A nanobody for a helical patch on a DUF6922 protein

How does a binder cover an exposed tryptophan and its oily neighbours when glutamates and bare backbone sit right beside them? Burying nonpolar surface is generally favourable, but polar groups that lose their water need new hydrogen-bond partners. That is the problem posed by this site on a DUF6922 domain-containing protein from Bacillota.

Target sequence: MAIPKKLPKFLWPLFHNYVPESIDPVRNWKFVIKTVMVAGTWEQLEWAAQTYGRDRFEQVVREDLEGNRELPRPVANFWSIALWGEPLPPLQKGERWKPTRKIPGV

Starting nanobody: AVQLQASGGGFVQPGGSLRLSCAASGFTFSSYAMGWFRQAPGKEREFVSAISGGGLITYYADSVKGRFTISRDNSKNTVYLQMNSLRAEDTATYYCAAEDSSGNNPFGPYDYWGQGTQVTVSS

Predicted complex (target, then binder):
Amino acid sequence: MAIPKKLPKFLWPLFHNYVPESIDPVRNWKFVIKTVMVAGTWEQLEWAAQTYGRDRFEQVVREDLEGNRELPRPVANFWSIALWGEPLPPLQKGERWKPTRKIPGV
Amino acid sequence: AVQLQASGGGFVQPGGSLRLSCAASGFTFSSYAMGWFRQAPGKEREFVSAISGGGLITYYADSVKGRFTISRDNSKNTVYLQMNSLRAEDTATYYCAAEDSSGNNPFGPYDYWGQGTQVTVSS
Repeated sequence: MAIPKKLPKFLWPLFHNYVPESIDPVRNWKFVIKTVMVAGTWEQLEWAAQTYGRDRFEQVVREDLEGNRELPRPVANFWSIALWGEPLPPLQKGERWKPTRKIPGV
Repeated sequence: AVQLQASGGGFVQPGGSLRLSCAASGFTFSSYAMGWFRQAPGKEREFVSAISGGGLITYYADSVKGRFTISRDNSKNTVYLQMNSLRAEDTATYYCAAEDSSGNNPFGPYDYWGQGTQVTVSS
């Protein structure tokens, strides 16, 4: 699929804290996908899936789960099931979904 | 007028299969995400599965993953739920629902609801 050079206008409401023209869907693809995953309508989600493809969606979710887990847990769980058919493991006692500011050596 | 007509329910033994259908009219079908919900007597309605307007995104409750498959045929204005490996706890009235893809995300409420079809799993 060809990624457009300009962010389509129907996505602009998701990026109200930015100048929408400054968002490059080719260079900023991870940011666009993650934003749509968190807040996108069904229509915006389907556009992103069609535009970027499954492999890029999988990469965004895996990197988030292995990093700072910026996706809210219900959103991350939704995508884990949608992409891989697997719910996230239950949190263990005392485990926090979002790590502290420092992530010790993983 | 908007109508969602669910069908295909019935009596089946544990381990059996059923295919539910939901025929839609009164709106542009491909512009709506579709969902299946179920409600057993004395319980709250629970989410079962959902599919995006173009069919690219599907989602399942933990309790049915690997056993149920949602699909849609936009040329027939119909959404399906293939239910395999049925268990007694799948006994419920199954409802199809629709929500506008432009105004709703997957976590929001559904606009339209069908009357439901009964599935009974019993030995």

All structures and outcomes here are computed by a structure prediction model, not measured. Residues are numbered sequentially along each chain, without an antibody numbering scheme.

In the starting model, the binder's three CDR loops surround target Trp42. CDR2 hydrogen bonds to target Glu46, while CDR3 pairs with the target backbone and reaches across to Phe78. Each trial is compared with the reference, the best design so far, which is initially the starting nanobody.

Trial 1 combines Gly54Ser in CDR2 with Gly103Ala in CDR3 and is predicted to destabilize the complex greatly. In the reference, the Gly54 backbone hydrogen bonds to target Glu46, and Gly103 only grazes target Thr41. The model cannot place the variant reliably, so its contacts are unknown, and this pair alone cannot show which substitution matters.

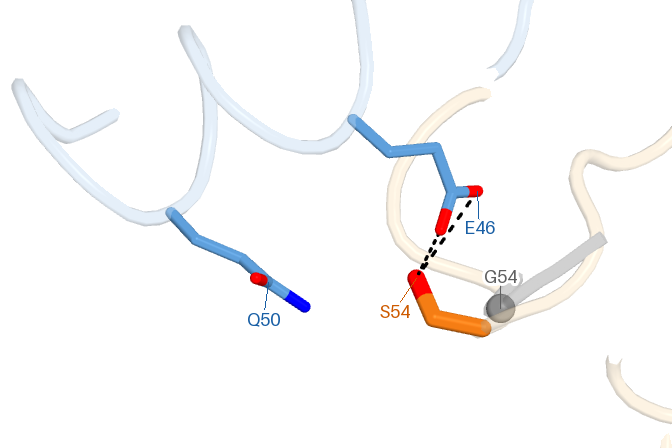
Binder Gly54Ser near target Glu46 and Gln50, with the old side chain gray, the new one orange and target residues blue. Here and below, any dashes link polar atoms that lie close in one sampled model; the description keeps to bonds found in a majority of the models.

Trial 2, Ala33Phe in CDR1 with Thr58Trp in CDR2, is predicted to destabilize the complex severely. Ala33 rests against target Trp42, while Thr58 hardly reaches target Ala82. No dependable binding mode emerges. A phenyl ring may crowd a space that suits a methyl group, though the new tryptophan could also be responsible.

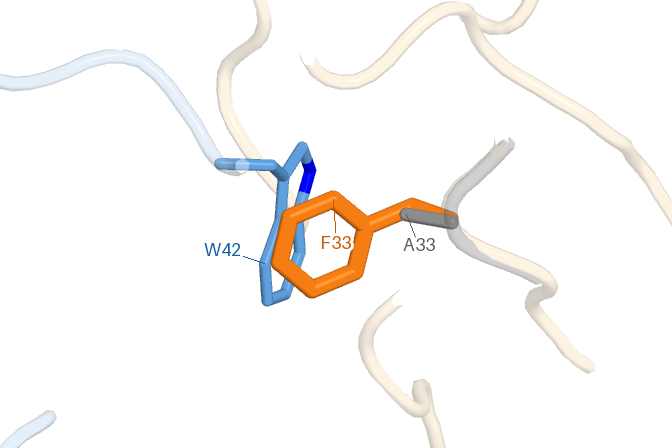
Binder Ala33Phe beside target Trp42, with the variant overlaid on the reference pose.

Trial 3 makes Leu56Gly in CDR2 and Asn104Tyr in CDR3, and the predicted destabilization is large. Leu56 lies against target Glu46 and Gln50, and Asn104 shares a backbone hydrogen bond with target Trp42. The variant's placement is uncertain. Lost leucine packing and added tyrosine bulk are both plausible causes.

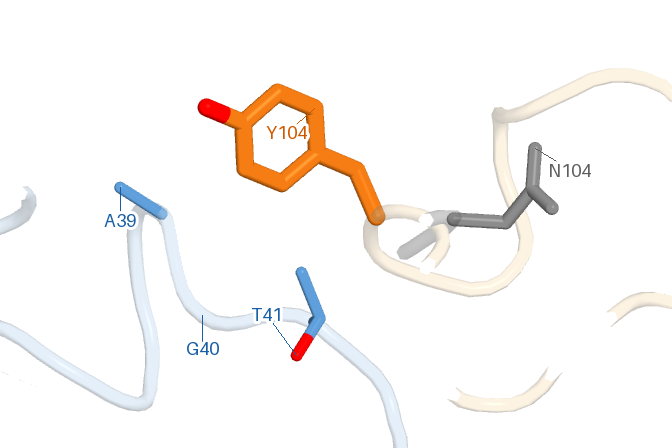
Binder Asn104Tyr near target Ala39, Gly40 and Thr41, overlaid on the reference pose.

In trial 4, Phe107Met in CDR3 is predicted to destabilize the complex. The phenylalanine covers target Val75 and Phe78, and the methionine variant has no trustworthy pose. Since both side chains are nonpolar, this patch probably prefers a flat, rigid ring to a flexible chain.

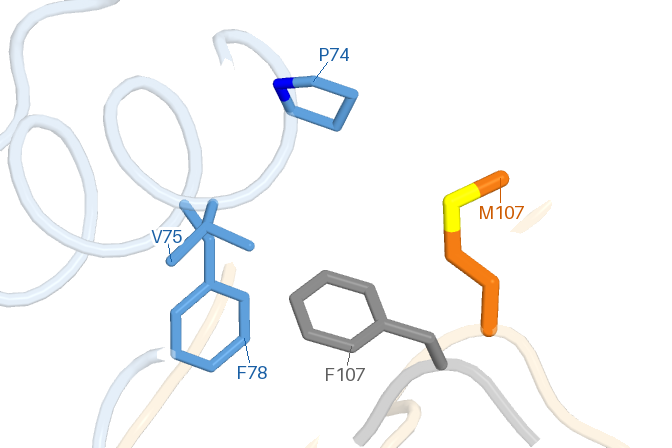
Binder Phe107Met near target Pro74, Val75 and Phe78, overlaid on the reference pose.

Trial 5 pairs Ser102Thr with Pro106Leu, both in CDR3, and is predicted to destabilize the complex strongly. Ser102 skims target Thr41 and Glu43, whereas Pro106 nestles among target Trp42, Leu45 and Phe78. That makes the proline the likelier source of the loss, but there is no reliable pose to check.

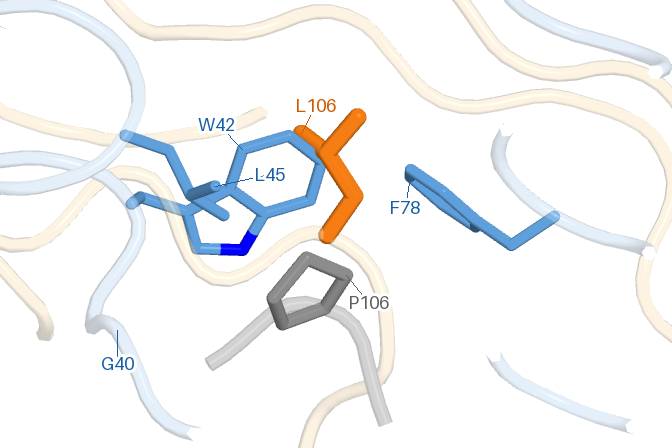
Binder Pro106Leu among target Gly40, Trp42, Leu45 and Phe78, overlaid on the reference pose.

Trial 6 tests Gly54Ser alone, which is predicted to destabilize the complex. Again the binder's position is unresolved. Glycine can adopt backbone angles that other residues resist, and CDR2 may need them to bond with target Glu46. The larger loss in trial 1 suggests that Gly103Ala added a cost there.

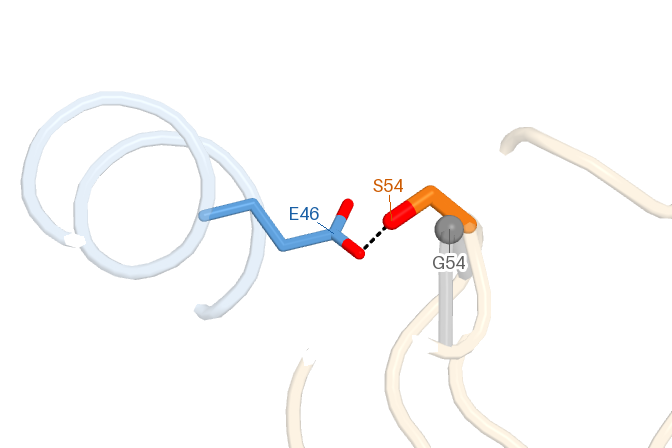
Binder Gly54Ser beside target Glu46.

Trial 7 introduces Gly103Leu and Asn105Thr in CDR3, which together are predicted to stabilize the complex. Leu103, like the glycine, only brushes target Thr41. Asn105 hovered near target Gly40, Thr41 and Trp42, but Thr105 settles against Gly40, where the absence of a side chain may leave room for a short, branched partner. Elsewhere, binder Tyr59 gains contact with target Ala82, and binder Lys65 loses contact with target Pro87. Both substitutions enter the reference.

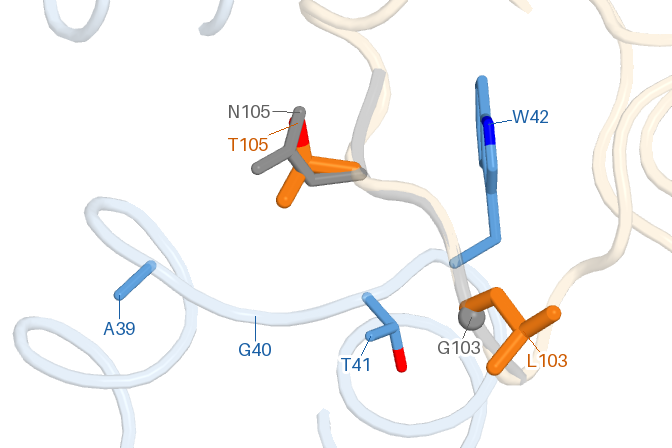
Binder Asn105Thr and Gly103Leu near target Ala39, Gly40, Thr41 and Trp42.

Trial 8, Glu99Trp in CDR3, is predicted to destabilize the complex. The glutamate both touches target Trp42 and hydrogen bonds to it, while the new tryptophan keeps only the packing. The target's indole ring carries a polar NH, which is probably better served by a carboxylate than by another ring.

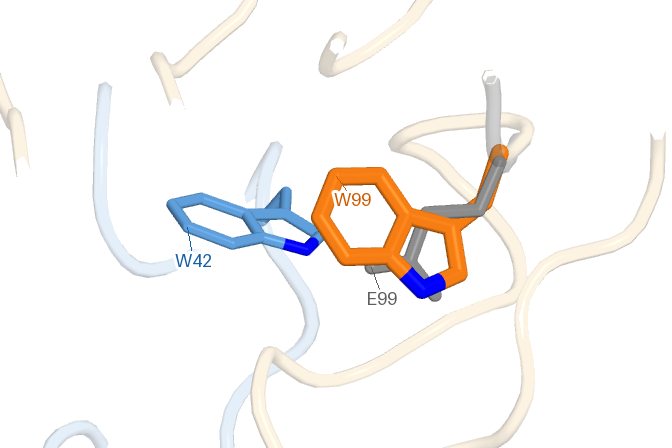
Binder Glu99Trp beside target Trp42.

Trial 9 makes the reversion Thr105Asn and is predicted to destabilize the complex sharply. Close packing against target Gly40 gives way to the earlier glancing contacts. Because Leu103 is still present, this points to threonine as the source of the gain in trial 7.

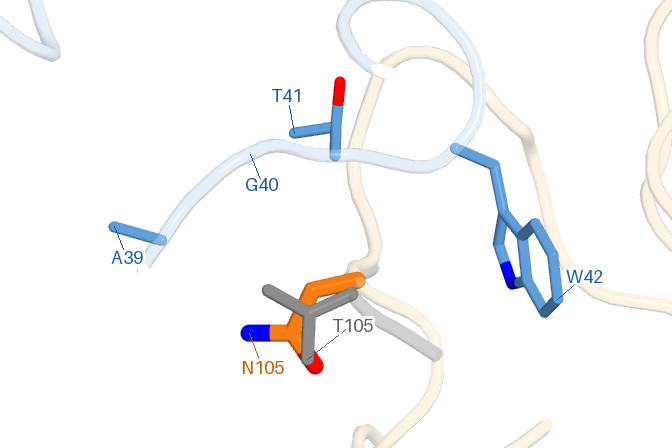
Binder Thr105Asn near target Ala39, Gly40, Thr41 and Trp42.

For trial 10, Leu56Tyr with Pro106His, the model predicts a large destabilization. In the reference, Leu56 contacts target Glu46, Ala49 and Gln50, and Pro106 occupies its nonpolar hollow. The variant finds no convincing pose. A polar histidine may suit that hollow poorly, but its effect cannot be separated from the tyrosine's.

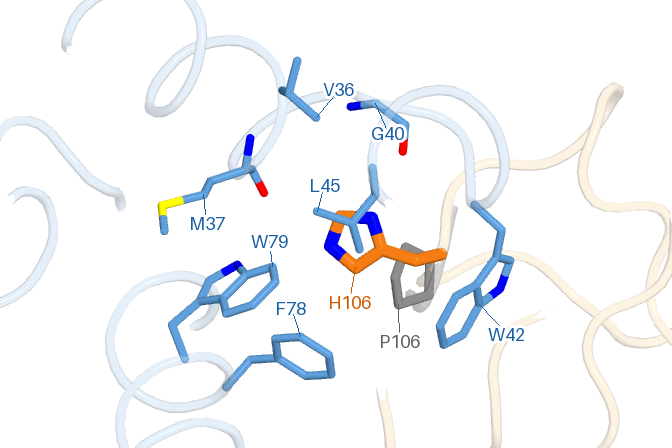
Binder Pro106His among target residues including Trp42, Leu45, Phe78 and Trp79.

In trial 11, Ser52Asp in CDR2 is predicted to destabilize the complex greatly. Serine sits against target Trp42 and hydrogen bonds to target Glu46. Although the new geometry is uncertain, aspartate would replace a hydrogen-bond donor with a negative charge, probably repelling that glutamate.

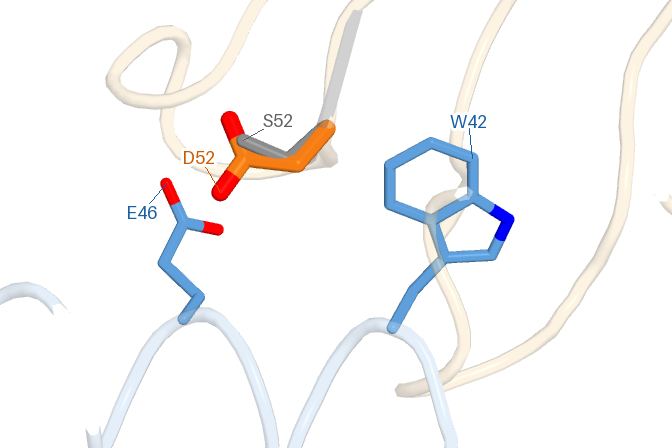
Binder Ser52Asp near target Trp42 and Glu46, overlaid on the reference pose.

Trial 12, Gly108Ser in CDR3, is predicted to stabilize the complex. Neither residue makes lasting contact with the target, but binder Thr105 gains a backbone hydrogen bond to target Trp42. The effect appears indirect, perhaps because serine restricts the loop to a useful shape. Ser108 joins the reference.

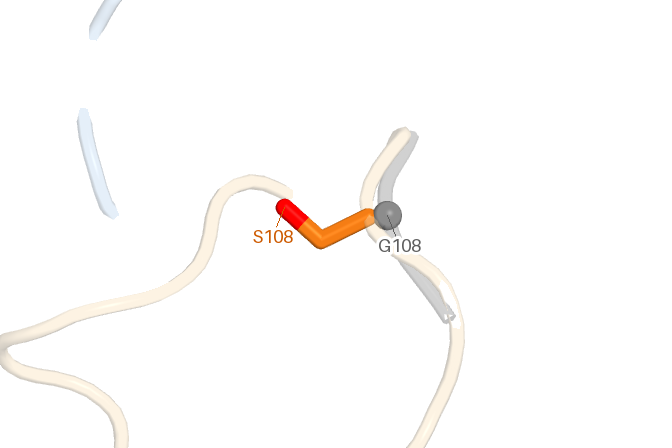
Binder Gly108Ser, with no target residue close enough to draw.

Trial 13 makes Ile57Lys in CDR2 and is predicted to destabilize the complex severely. In the reference, the isoleucine lies on target Trp42, Leu45 and Ala49. The lysine variant cannot be positioned with confidence, plausibly because this nonpolar surface offers nothing to compensate for burying a charge.

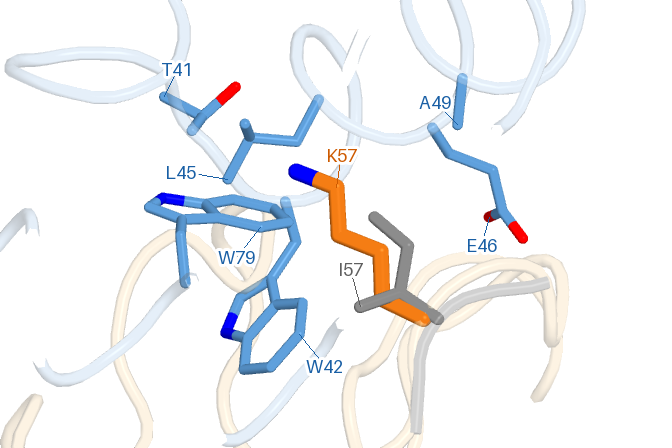
Binder Ile57Lys near target Trp42, Leu45, Glu46 and Ala49, overlaid on the reference pose.

Trial 14 combines Ser102Asn and Pro106Ile, a pair predicted to destabilize the complex. Binder position 102 stays peripheral. Isoleucine keeps proline's partners and adds target Trp79, while framework Lys65 of the binder loses its hydrogen bond to the target Gly85 backbone. Extra bulk may disturb how the binder sits, although neither substitution is tested alone.

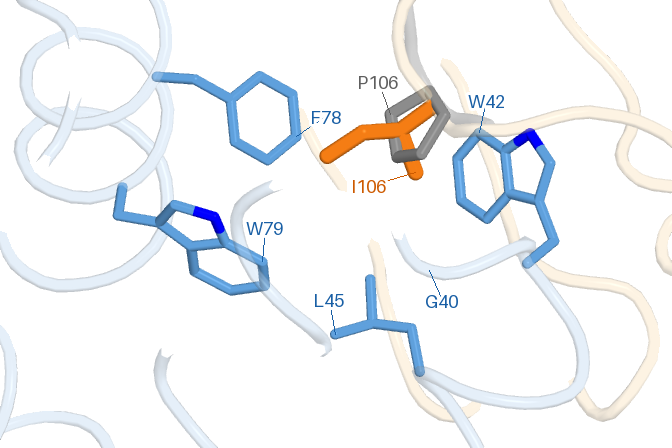
Binder Pro106Ile among target Gly40, Trp42, Leu45, Phe78 and Trp79.

In trial 15, Ser101Arg and Phe107Met in CDR3 are predicted to destabilize the complex strongly. Ser101 makes backbone hydrogen bonds with target Thr41, Trp42 and Glu43. The variant adopts a different pose, in which Arg101 lies against target Trp97 and forms a backbone hydrogen bond to target Arg69, bringing like charges close. Met107 has no consistent target contact. The loss exceeds that of trial 4, suggesting that arginine contributes, though the reference has since changed.

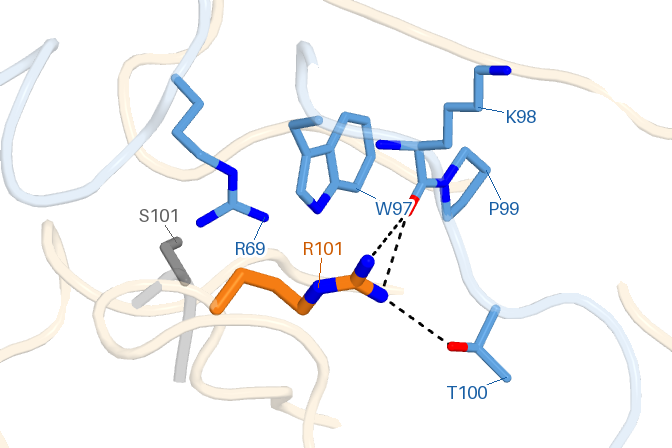
Binder Ser101Arg near target Arg69 and Trp97, with the reference binder overlaid on the new pose.

Trial 16, Thr105Met, brings a large predicted destabilization. Methionine loses both the packing against target Gly40 and the backbone hydrogen bond to target Trp42. The pose shifts, and binder Ser101 no longer rests against target Glu43. Together with the asparagine result, this suggests that threonine's compact, branched shape is what fits.

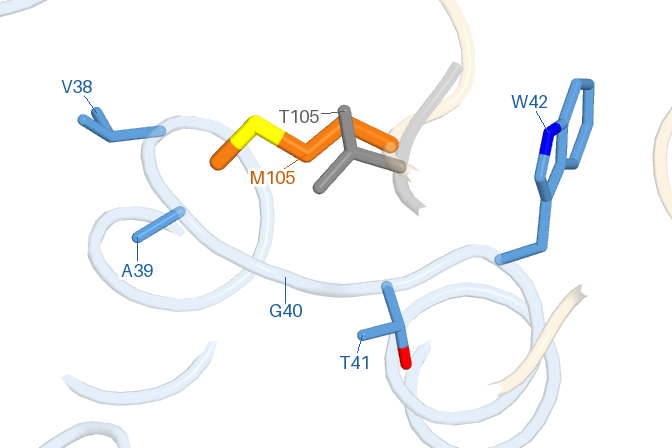
Binder Thr105Met beside target Val38 through Trp42.

Trial 17 pairs Tyr59Leu in CDR2 with Pro106Leu and is predicted to destabilize the complex greatly. Tyr59 spans target Phe78, Ile81 and Ala82, whereas Leu59 touches target Trp42 and Phe78. Leu106 adds target Trp79, and binder Lys65 moves its hydrogen bond from the backbone of target Gly85 to that of Ile81. Reduced coverage of this helix may contribute, as may the loss of proline's rigidity.

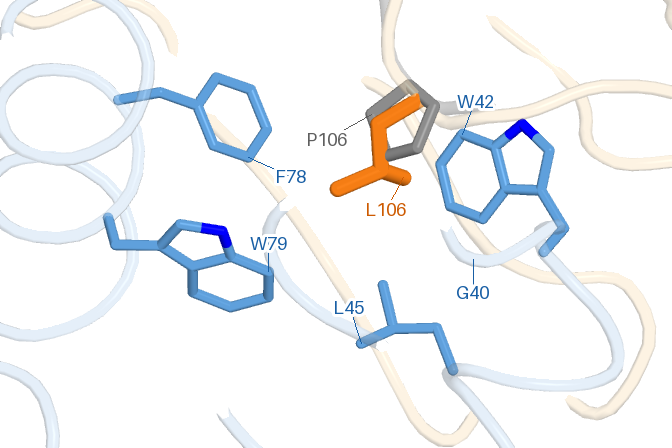
Binder Pro106Leu among target Gly40, Trp42, Leu45, Phe78 and Trp79.

The best design is the one from trial 12, carrying Gly103Leu, Asn105Thr and Gly108Ser. It is predicted to form a much more stable complex than the starting nanobody, with moderate confidence in the modelled interface.

Final nanobody: AVQLQASGGGFVQPGGSLRLSCAASGFTFSSYAMGWFRQAPGKEREFVSAISGGGLITYYADSVKGRFTISRDNSKNTVYLQMNSLRAEDTATYYCAAEDSSLNTPFSPYDYWGQGTQVTVSS

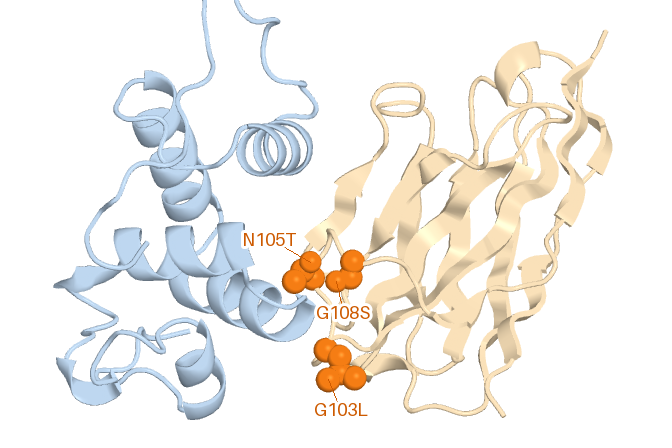
The final complex, with the target pale blue, the binder pale orange and side chains that differ from the start as orange spheres.

The predictions favour a binder that encloses target Trp42 with compact nonpolar residues (Ala33, Ala50, Ile57 and Pro106) and offers it a hydrogen bond from Glu99. Target Glu46 is best met by the binder's neutral Ser52 and the backbone of Gly54, Gly55 and Leu56. Around target Phe78, the favoured design keeps the aromatic rings of Tyr59 and Phe107, while its Lys65 forms a salt bridge with target Glu86. In CDR3, it uses the backbones of Ser101 and Asn104 for hydrogen bonds, with threonine at 105 and serine at 108.

The same predictions argue against a negative charge at binder position 52, a positive one at 57, giving up Gly54 or Phe107, and longer side chains at 105. Every variant lacking Pro106 also fares worse, though always alongside another substitution, and the added contact from a larger side chain there never brings a predicted gain.